# Side-chain chemistry at an antibody interface with a Leptotrichia C40 peptidase

The surface that this antibody Fv covers on its target, a C40 family peptidase from Leptotrichia, combines a largely nonpolar loop, a serine-rich segment bearing two arginines, and an aromatic helical patch. All structures and binding outcomes described here are computed, not measured.

Target sequence: MTSSGAASTAVRDQIISFAQTKLGSPYVWGATGPNTFDCSGFVGYVFKKAANVSLPRVSSSQATFKPRISSMNMTKGDLVFFETTGKGRISHVGIYMGNRQFIHASSGSRRVTVSSLDSNFYNKTFRWAINPFSS

Starting design: VH: EVKLEESGGGLVQPGGSLKLSCAASGFTFNKAPMSWVRQTPDKRLELVAATNLKDDDTYYPDSVKGRFTISRDRAKNTLYLQMSSLKSEDTAMYYCTRTAVVGLTVEEYWGQGTLVTVSA VL: DIVMTQSQKFMSTSVGDRVTVTCKASQNIEDSVAWYQQKPGQSPKGLIYSATIRESGVPDRFIGSGSGTDFTLTISNVQSGDLAEYFCQQTIEPPHTFGAGTKLELK

In silico complex, binder last:
Amino acid sequence: MTSSGAASTAVRDQIISFAQTKLGSPYVWGATGPNTFDCSGFVGYVFKKAANVSLPRVSSSQATFKPRISSMNMTKGDLVFFETTGKGRISHVGIYMGNRQFIHASSGSRRVTVSSLDSNFYNKTFRWAINPFSS
Amino acid sequence: EVKLEESGGGLVQPGGSLKLSCAASGFTFNKAPMSWVRQTPDKRLELVAATNLKDDDTYYPDSVKGRFTISRDRAKNTLYLQMSSLKSEDTAMYYCTRTAVVGLTVEEYWGQGTLVTVSA
Amino acid sequence: DIVMTQSQKFMSTSVGDRVTVTCKASQNIEDSVAWYQQKPGQSPKGLIYSATIRESGVPDRFIGSGSGTDFTLTISNVQSGDLAEYFCQQTIEPPHTFGAGTKLELK
Repeated sequence: MTSSGAASTAVRDQIISFAQTKLGSPYVWGATGPNTFDCSGFVGYVFKKAANVSLPRVSSSQATFKPRISSMNMTKGDLVFFETTGKGRISHVGIYMGNRQFIHASSGSRRVTVSSLDSNFYNKTFRWAINPFSS
Repeated sequence: EVKLEESGGGLVQPGGSLKLSCAASGFTFNKAPMSWVRQTPDKRLELVAATNLKDDDTYYPDSVKGRFTISRDRAKNTLYLQMSSLKSEDTAMYYCTRTAVVGLTVEEYWGQGTLVTVSA
Repeated sequence: DIVMTQSQKFMSTSVGDRVTVTCKASQNIEDSVAWYQQKPGQSPKGLIYSATIRESGVPDRFIGSGSGTDFTLTISNVQSGDLAEYFCQQTIEPPHTFGAGTKLELK
């Protein structure tokens, strides 16, 4: 483990590598793994299994448990948050993979998949990112 | 085999209430997200209520929020839709639906529907 | 709201034919499209989600394709049981809107 508030590149690579083993897993609202997920359940499962980090259960709590960072400062393994319902609060989460891509359990695709922050929908709905390892 | 059988529809006046039921069998009822979808006379489909597998989160579109309530009786394997303050625009065939996972694929099962008619 | 347009209300076909039902989204929705079949007097049945993934038990002659704004459902070797109405749905953002349907009829 590296210094407080940071994780080594190895831990972040481990998170991304483990998340990718779940590509194609079905989206099921309320599920937390090991074989089906909702958006925040997927992120929680990956962080617990790959890094022994416990995250809050729902995306809105995941989005506030650490200080926000701007999209200009994201690195792979950071969490990206979206407001997707029009209700004014965070409703979706994914794991940043670099190159403006993120892996997430998508209700729209009904599976764990990779999407782009530059797509019309996710660009419009993006709100902020979090370094889950910050202090 | 998965079976979903809706009941409780009928003719009701504007402002009235109805409670729809959906009897479910052939799957693990307690571990499935479920929903109500309506089809209006012009064939348009609209999701009007959904609950997750644990019944600890629900969804309603703005068109019915505050008027419709989804609930599940796990002992009776029955899903409900409580409808109140009904309007003519709520006239539709109401279907109960269930999400299932088979391997890595997702399936949606639909009941046969129950007709709700709202007219004076 | 995202509008899903099925430009043809009716299509005529014969058993054994190949037909293509089209659906256009009013904005880029990636692959977030589902397809449904509805026979007269029956409820809708899910066929395809994520633009190309068949639900379990759906024959491989039903082929979904497309991404972005333009999507198709192709039915090869049409059978009499395929004569139904077909709806697309966008699933990327609420409200998850449906197309108005395309009815496949026998010549």

Numbering is sequential along each chain, and binder residues are marked VH or VL. Initially, VH covers target Pro26 to Ala31, VL meets target Gly108 to Arg111 and Phe121, and both reach target Arg110. Each variant is made from, and compared with, the best design so far, called the incumbent.

## 1. VH p.Asn52Asp

VH Asn52, in CDR-H2, lies against target Trp29 and Gly30. Its substitution is predicted to be neutral, and the starting design remains the incumbent. The aspartate only grazes Trp29, and VH Leu53 loses its backbone hydrogen bond to that residue. New contacts may compensate, including a salt bridge from VH Asp57 to target Lys87.

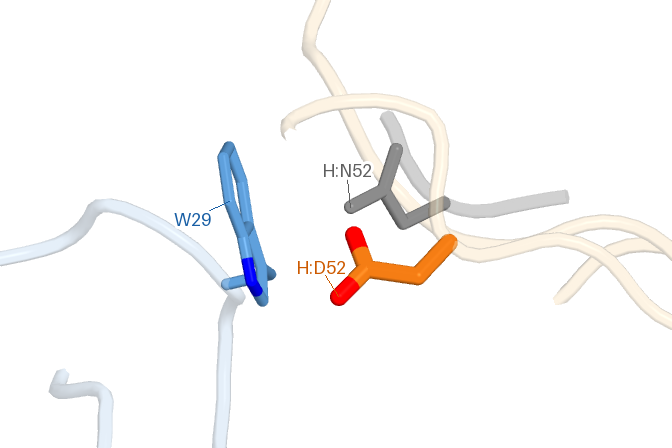
VH p.Asn52Asp near target Trp29, with the old binder laid onto the new pose (old side chain gray, new orange, target residues blue). Here and below, any dashes link polar atoms that lie close in one sampled model; only those that persist from model to model count as bonds in the text.

## 2. VH p.Thr99Leu + VH p.Val106Asp

Both positions belong to CDR-H3, where Thr99 has no persistent target contact and Val106 rests on target Pro26 and Arg110. Predicted affinity falls sharply. No reliable binding arrangement emerges, and the pairing prevents assigning the loss to either substitution.

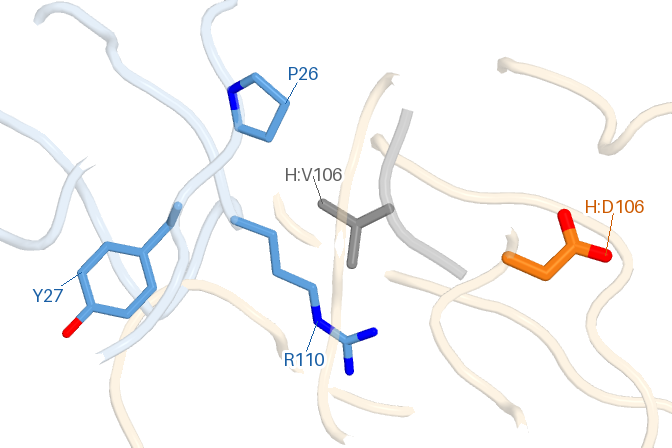
VH p.Val106Asp with target Pro26, Tyr27 and Arg110, the variant laid onto the earlier design's pose.

## 3. VH p.Leu53Val

VH Leu53, in CDR-H2, touches target Gly30 and Ala31 and forms a backbone-to-backbone hydrogen bond with Trp29. Valine is predicted to be strongly deleterious, and the complex cannot be modelled with confidence. Though also hydrophobic, valine is shorter and branches nearer the backbone, so it may fit this loop poorly.

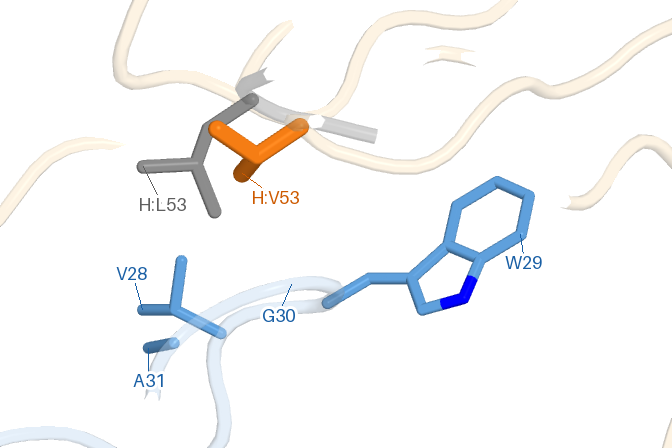
VH p.Leu53Val with target Val28 to Ala31, the variant laid onto the earlier design's pose.

## 4. VH p.Asn52Leu

Leucine replaces the amide that adjoins target Trp29 and Gly30. Predicted affinity is essentially unchanged, so the incumbent stands. VH Leu52 makes no lasting contact, and the binder repositions, with VL Gln27 reaching target Asn120 and VL Glu30 hydrogen-bonding to target Ser115. Since both acidic and hydrophobic replacements are tolerated, the asparagine's contacts appear dispensable.

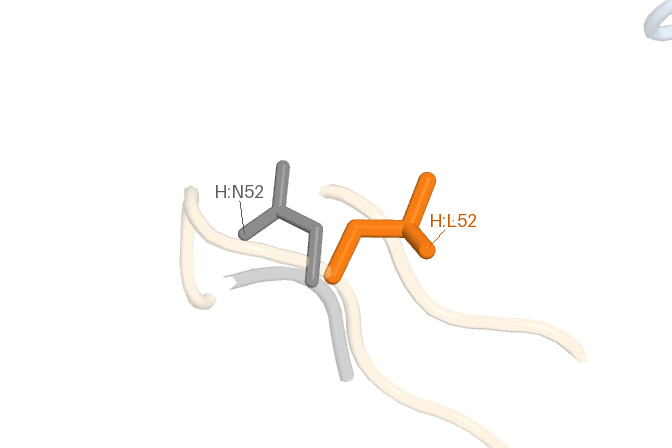
VH p.Asn52Leu, with the old binder laid onto the new pose and no target residue close enough to draw.

## 5. VH p.Ala100Glu

VH Ala100 sits in CDR-H3 without consistently touching the target. The substitution is predicted to be beneficial, and this variant becomes the incumbent. Glutamate finds no steady partner either, while the VH Glu108 salt bridge to target Arg110 and the VL Ser50 hydrogen bond to target Arg111 disappear. The contacts do not explain the gain.

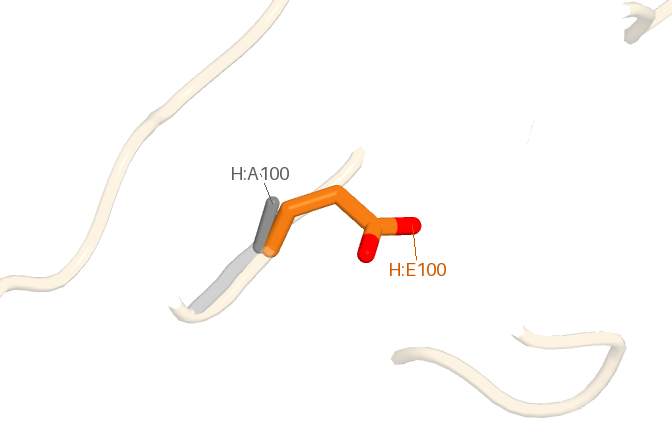
VH p.Ala100Glu, with no target residue close enough to draw.

## 6. VH p.Val106Asp

Here the valine resting on target Pro26 and Arg110 is replaced on its own. A large fall in predicted affinity follows. The aspartate holds no regular contact, and VH Val101 also leaves Pro26. A new salt bridge from VL Glu55 to Arg110 does not compensate, which suggests that nonpolar cover of the proline matters.

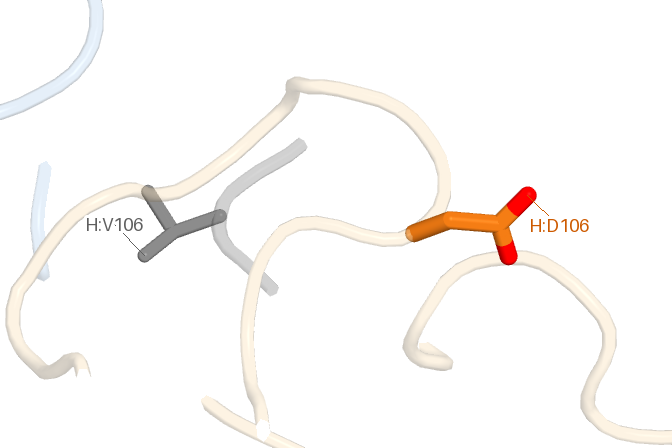
VH p.Val106Asp, with the old binder laid onto the new pose and no target residue close enough to draw.

## 7. VL p.Ser50Ile

VL Ser50, in CDR-L2, lies against target Ser109. Isoleucine is predicted to be highly deleterious. It touches both Ser109 and Arg110, but VL Thr91 loses its hydrogen bond to the target Gly108 backbone and VL Ile53 parts from target Arg111. Despite new contacts elsewhere, a larger, branched side chain probably disturbs the close fit along this polar segment.

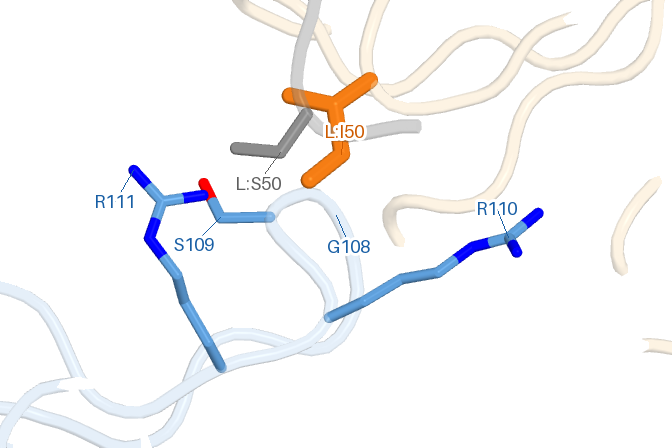
VL p.Ser50Ile with target Gly108 to Arg111.

## 8. VH p.Pro33Phe

In the incumbent, CDR-H1 residue Pro33 contacts target Val28 and Trp29. With phenylalanine, predicted affinity drops steeply, and no dependable pose is obtained. Proline offers a compact nonpolar surface and a constrained backbone, and a bulky aromatic residue plausibly preserves neither.

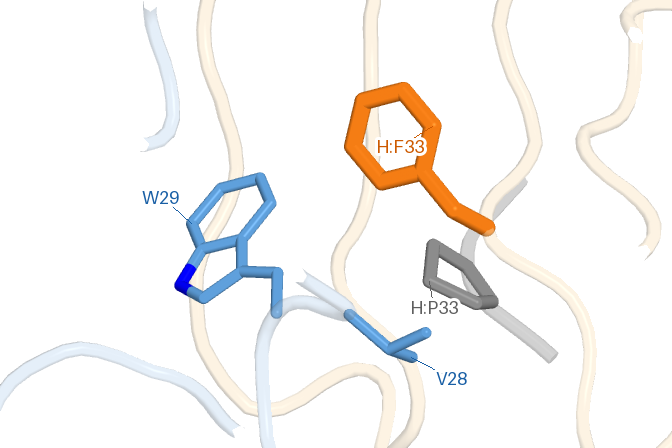
VH p.Pro33Phe with target Val28 and Trp29.

## 9. VH p.Leu53Ala

This substitution trims the leucine that touches target Gly30 and Ala31 and bonds through its backbone to Trp29. It is predicted to be strongly deleterious. The binder shifts, leaving VH Ala53 against Trp29 alone, while VH Pro33 loses target Val28. As with valine, inadequate reach is a possible cause. The missing backbone bond is an insufficient explanation, because the neutral variants at VH position 52 also lack it.

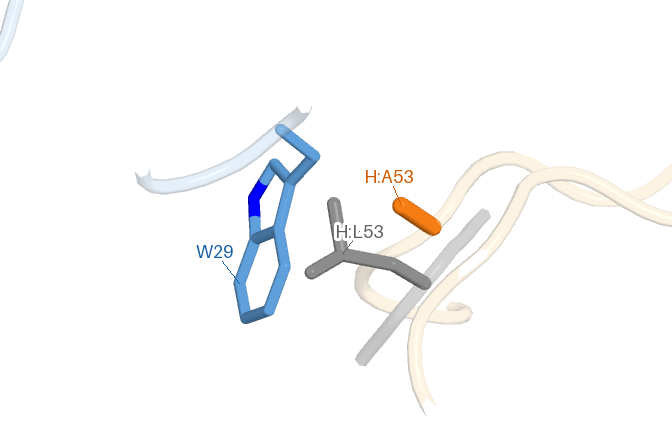
VH p.Leu53Ala near target Trp29, with the old binder laid onto the new pose.

## 10. VH p.Phe29Ser

VH Phe29, in CDR-H1, makes no sustained contact with the target. Predicted affinity rises, and the substitution is carried forward alongside VH Glu100. Serine likewise stays out of contact, although framework residue VH Asp62 regains a salt bridge to target Lys87. Phenylalanine here commonly supports CDR-H1 from beneath, so the effect may arise indirectly through loop shape.

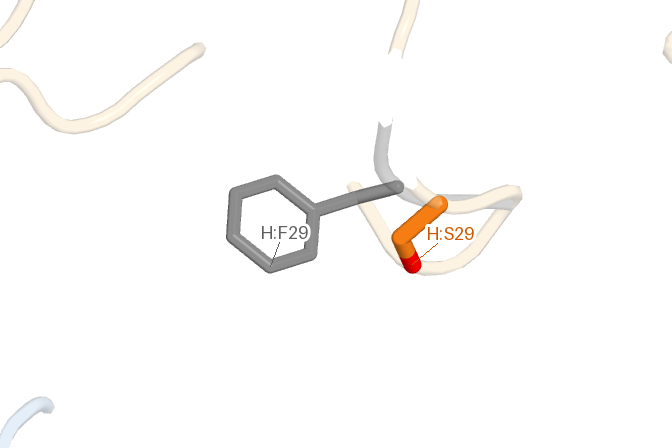
VH p.Phe29Ser, with no target residue close enough to draw.

## 11. VH p.Pro33Ala + VL p.Thr91Val

VH Pro33 touches target Val28, while VL Thr91, in CDR-L3, rests against target Gly108 and hydrogen-bonds to its backbone. Together the substitutions are predicted to be markedly deleterious. Alanine merely brushes target Trp29, and valine, which resembles threonine without the hydroxyl, keeps the Gly108 contact but not the bond. Either loss could account for the result.

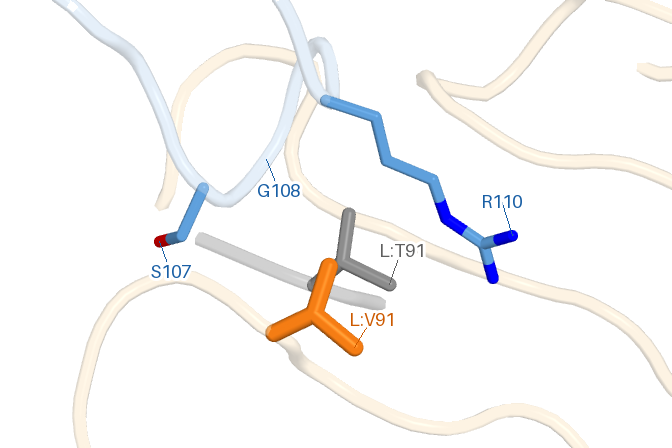
VL p.Thr91Val with target Ser107, Gly108 and Arg110.

## 12. VH p.Thr58Ala + VL p.Ser50Thr

VH Thr58, in CDR-H2, has only marginal contact with target Trp29, whereas VL Ser50 now touches target Ser109 and hydrogen-bonds to Arg111. Predicted affinity falls substantially. The alanine remains peripheral, and the threonine exchanges the Arg111 bond for one to the Ser109 backbone. Poor tolerance of branching at VL position 50 would agree with the isoleucine result, but the VH substitution may also contribute.

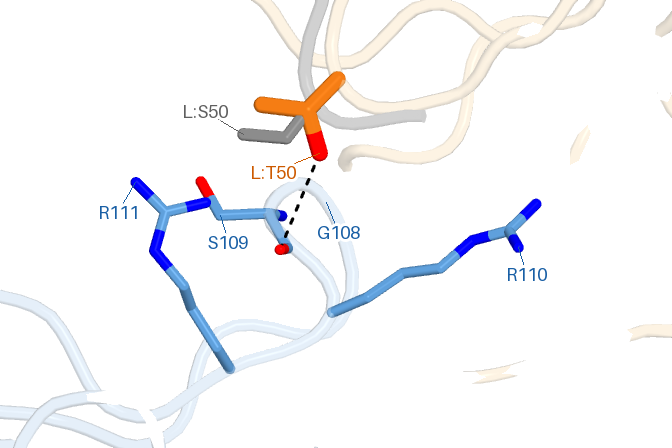
VL p.Ser50Thr with target Gly108 to Arg111.

## 13. VH p.Leu53Tyr + VL p.Tyr49Asp

VH Leu53 contacts target Val28, Gly30 and Ala31 and bonds to the Trp29 backbone, while framework residue VL Tyr49 lies against target Arg110. The combination is predicted to be severely deleterious. Both replacements keep those contacts, yet VH Val106 loses Arg110 and VH Asp62 loses its bridge to target Lys87. Weaker enclosure of the arginine is one possibility, though the two substitutions cannot be separated here.

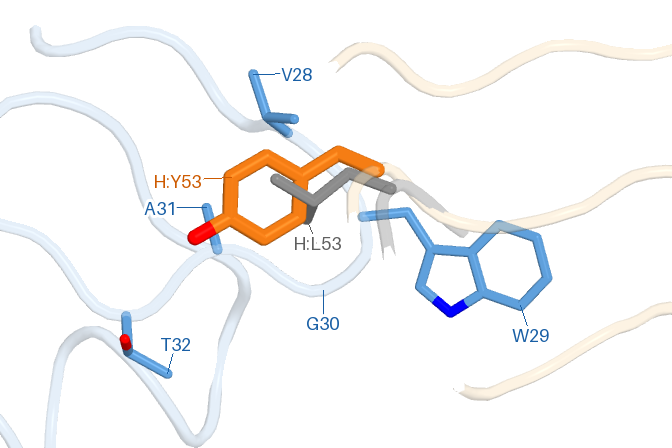
VH p.Leu53Tyr with target Val28 to Thr32.

## 14. VH p.Val106Asp

The valine spanning target Pro26 and Arg110 is exchanged for aspartate, now with VH Ser29 present. Predicted affinity falls far below that of the incumbent. In a displaced pose, the aspartate does form a salt bridge with Arg110, but it leaves Pro26. Charge pairing thus seems a poor replacement for nonpolar contact with both residues.

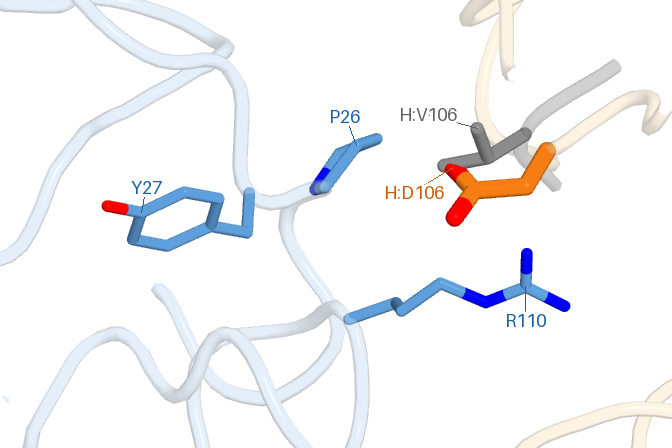
VH p.Val106Asp with target Pro26, Tyr27 and Arg110.

## 15. VH p.Asn52Asp + VL p.Pro94Arg

VH Asn52 adjoins target Trp29 and Gly30, and VL Pro94, in CDR-L3, touches target Thr85. The pair is predicted to be beneficial, and both substitutions enter the incumbent. The aspartate has no stable contact and the arginine only skims Thr85, but the binder resettles. VH Pro33 moves from target Val28 to Trp29, VH Val101 takes up Val28, and VH Thr58 gains a backbone hydrogen bond to target Lys87, while VH Leu53 loses its bond to Trp29.

The gain may reflect this rearrangement. The aspartate alone is predicted to be neutral in the starting design, but the arginine is never tested alone, so credit belongs to the pair.

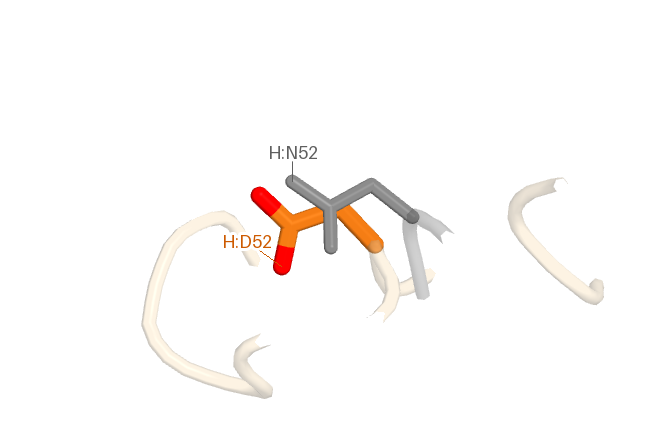
VH p.Asn52Asp, with the old binder laid onto the new pose and no target residue close enough to draw.

## 16. VL p.Tyr49Asp

The tyrosine against target Arg110 is now the only residue changed. Its replacement is predicted to be strongly deleterious. The binder adopts a different pose, with the aspartate in faint contact with target Asn120 and Phe121. An aromatic ring offers arginine a broad surface that a short carboxylate cannot, which may also explain the earlier paired variant.

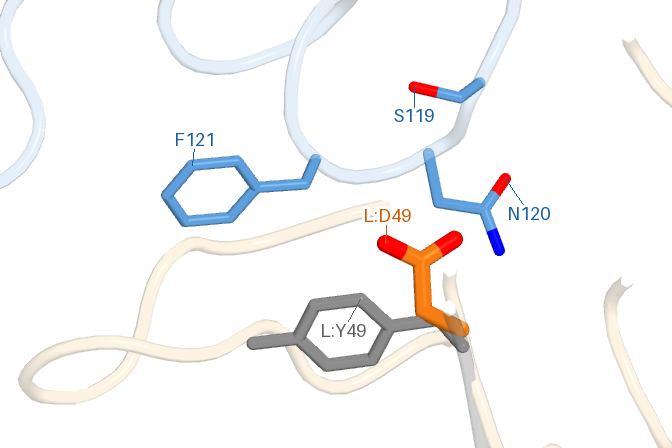
VL p.Tyr49Asp with target Ser119, Asn120 and Phe121, the old binder laid onto the new pose.

## 17. VL p.Ser32Asn

VL Ser32, in CDR-L1, hydrogen-bonds to target Ser109. With asparagine, predicted affinity rises, giving a new incumbent. The amide bonds to the Ser109 backbone, while neighbouring VL Asp31 gives up its own bond to that serine. The longer side chain may reach a better-aligned partner, one less mobile than a serine hydroxyl.

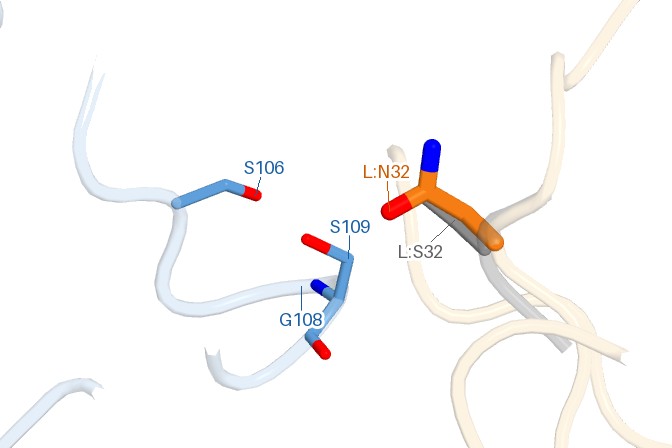
VL p.Ser32Asn with target Ser106, Gly108 and Ser109.

## The resulting design and what the target favors

The best design carries VH p.Phe29Ser + VH p.Asn52Asp + VH p.Ala100Glu + VL p.Ser32Asn + VL p.Pro94Arg. Its predicted affinity is far above that of the starting design, and its interface is modelled with confidence.

Final design: VH: EVKLEESGGGLVQPGGSLKLSCAASGFTSNKAPMSWVRQTPDKRLELVAATDLKDDDTYYPDSVKGRFTISRDRAKNTLYLQMSSLKSEDTAMYYCTRTEVVGLTVEEYWGQGTLVTVSA VL: DIVMTQSQKFMSTSVGDRVTVTCKASQNIEDNVAWYQQKPGQSPKGLIYSATIRESGVPDRFIGSGSGTDFTLTISNVQSGDLAEYFCQQTIERPHTFGAGTKLELK

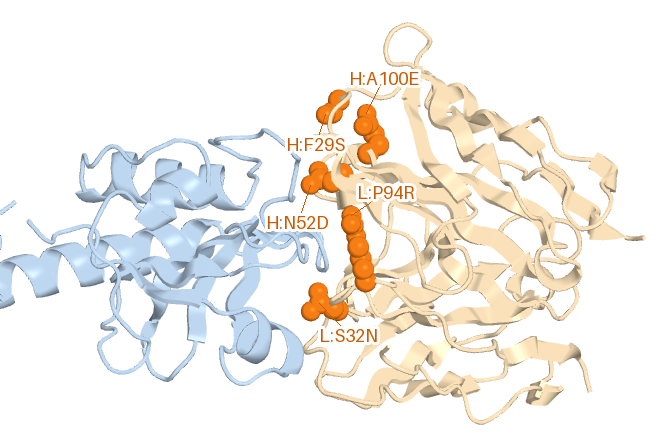
The final complex, with the target pale blue, the binder pale orange and side chains that differ from the start shown as orange spheres.

On the target's nonpolar loop, the predictions favor compact hydrophobic side chains: VH Pro33 against Trp29, VH Val101 across Pro26 and Val28, and VH Val106 between Pro26 and Arg110. Target Arg110 appears to need both packing and charge, with VL Tyr49 alongside it and salt bridges from VH Glu108 and VL Glu55.

Along target Gly108 to Arg111, the predictions favor modest polar side chains. VL Thr91 and VL Asn32 bond to the target backbone, while VL Ser50 and VL Asp31 engage Arg111. At the margins, VL Ile92 and Glu93 cover target Phe121, and salt bridges join VL Glu93 to target Lys124 and VH Asp57 to target Lys87, although these positions are not varied.

The predictions disfavor aspartate at VH 106 or VL 49 despite the nearby arginine, bulk at VH 33 or VL 50, and shortening of VH Leu53, at least in the earlier poses. VH 52 is permissive. Substitutions without direct contact, such as those at VH 29 and VH 100, can also raise predicted affinity, so positions just behind the interface merit attention.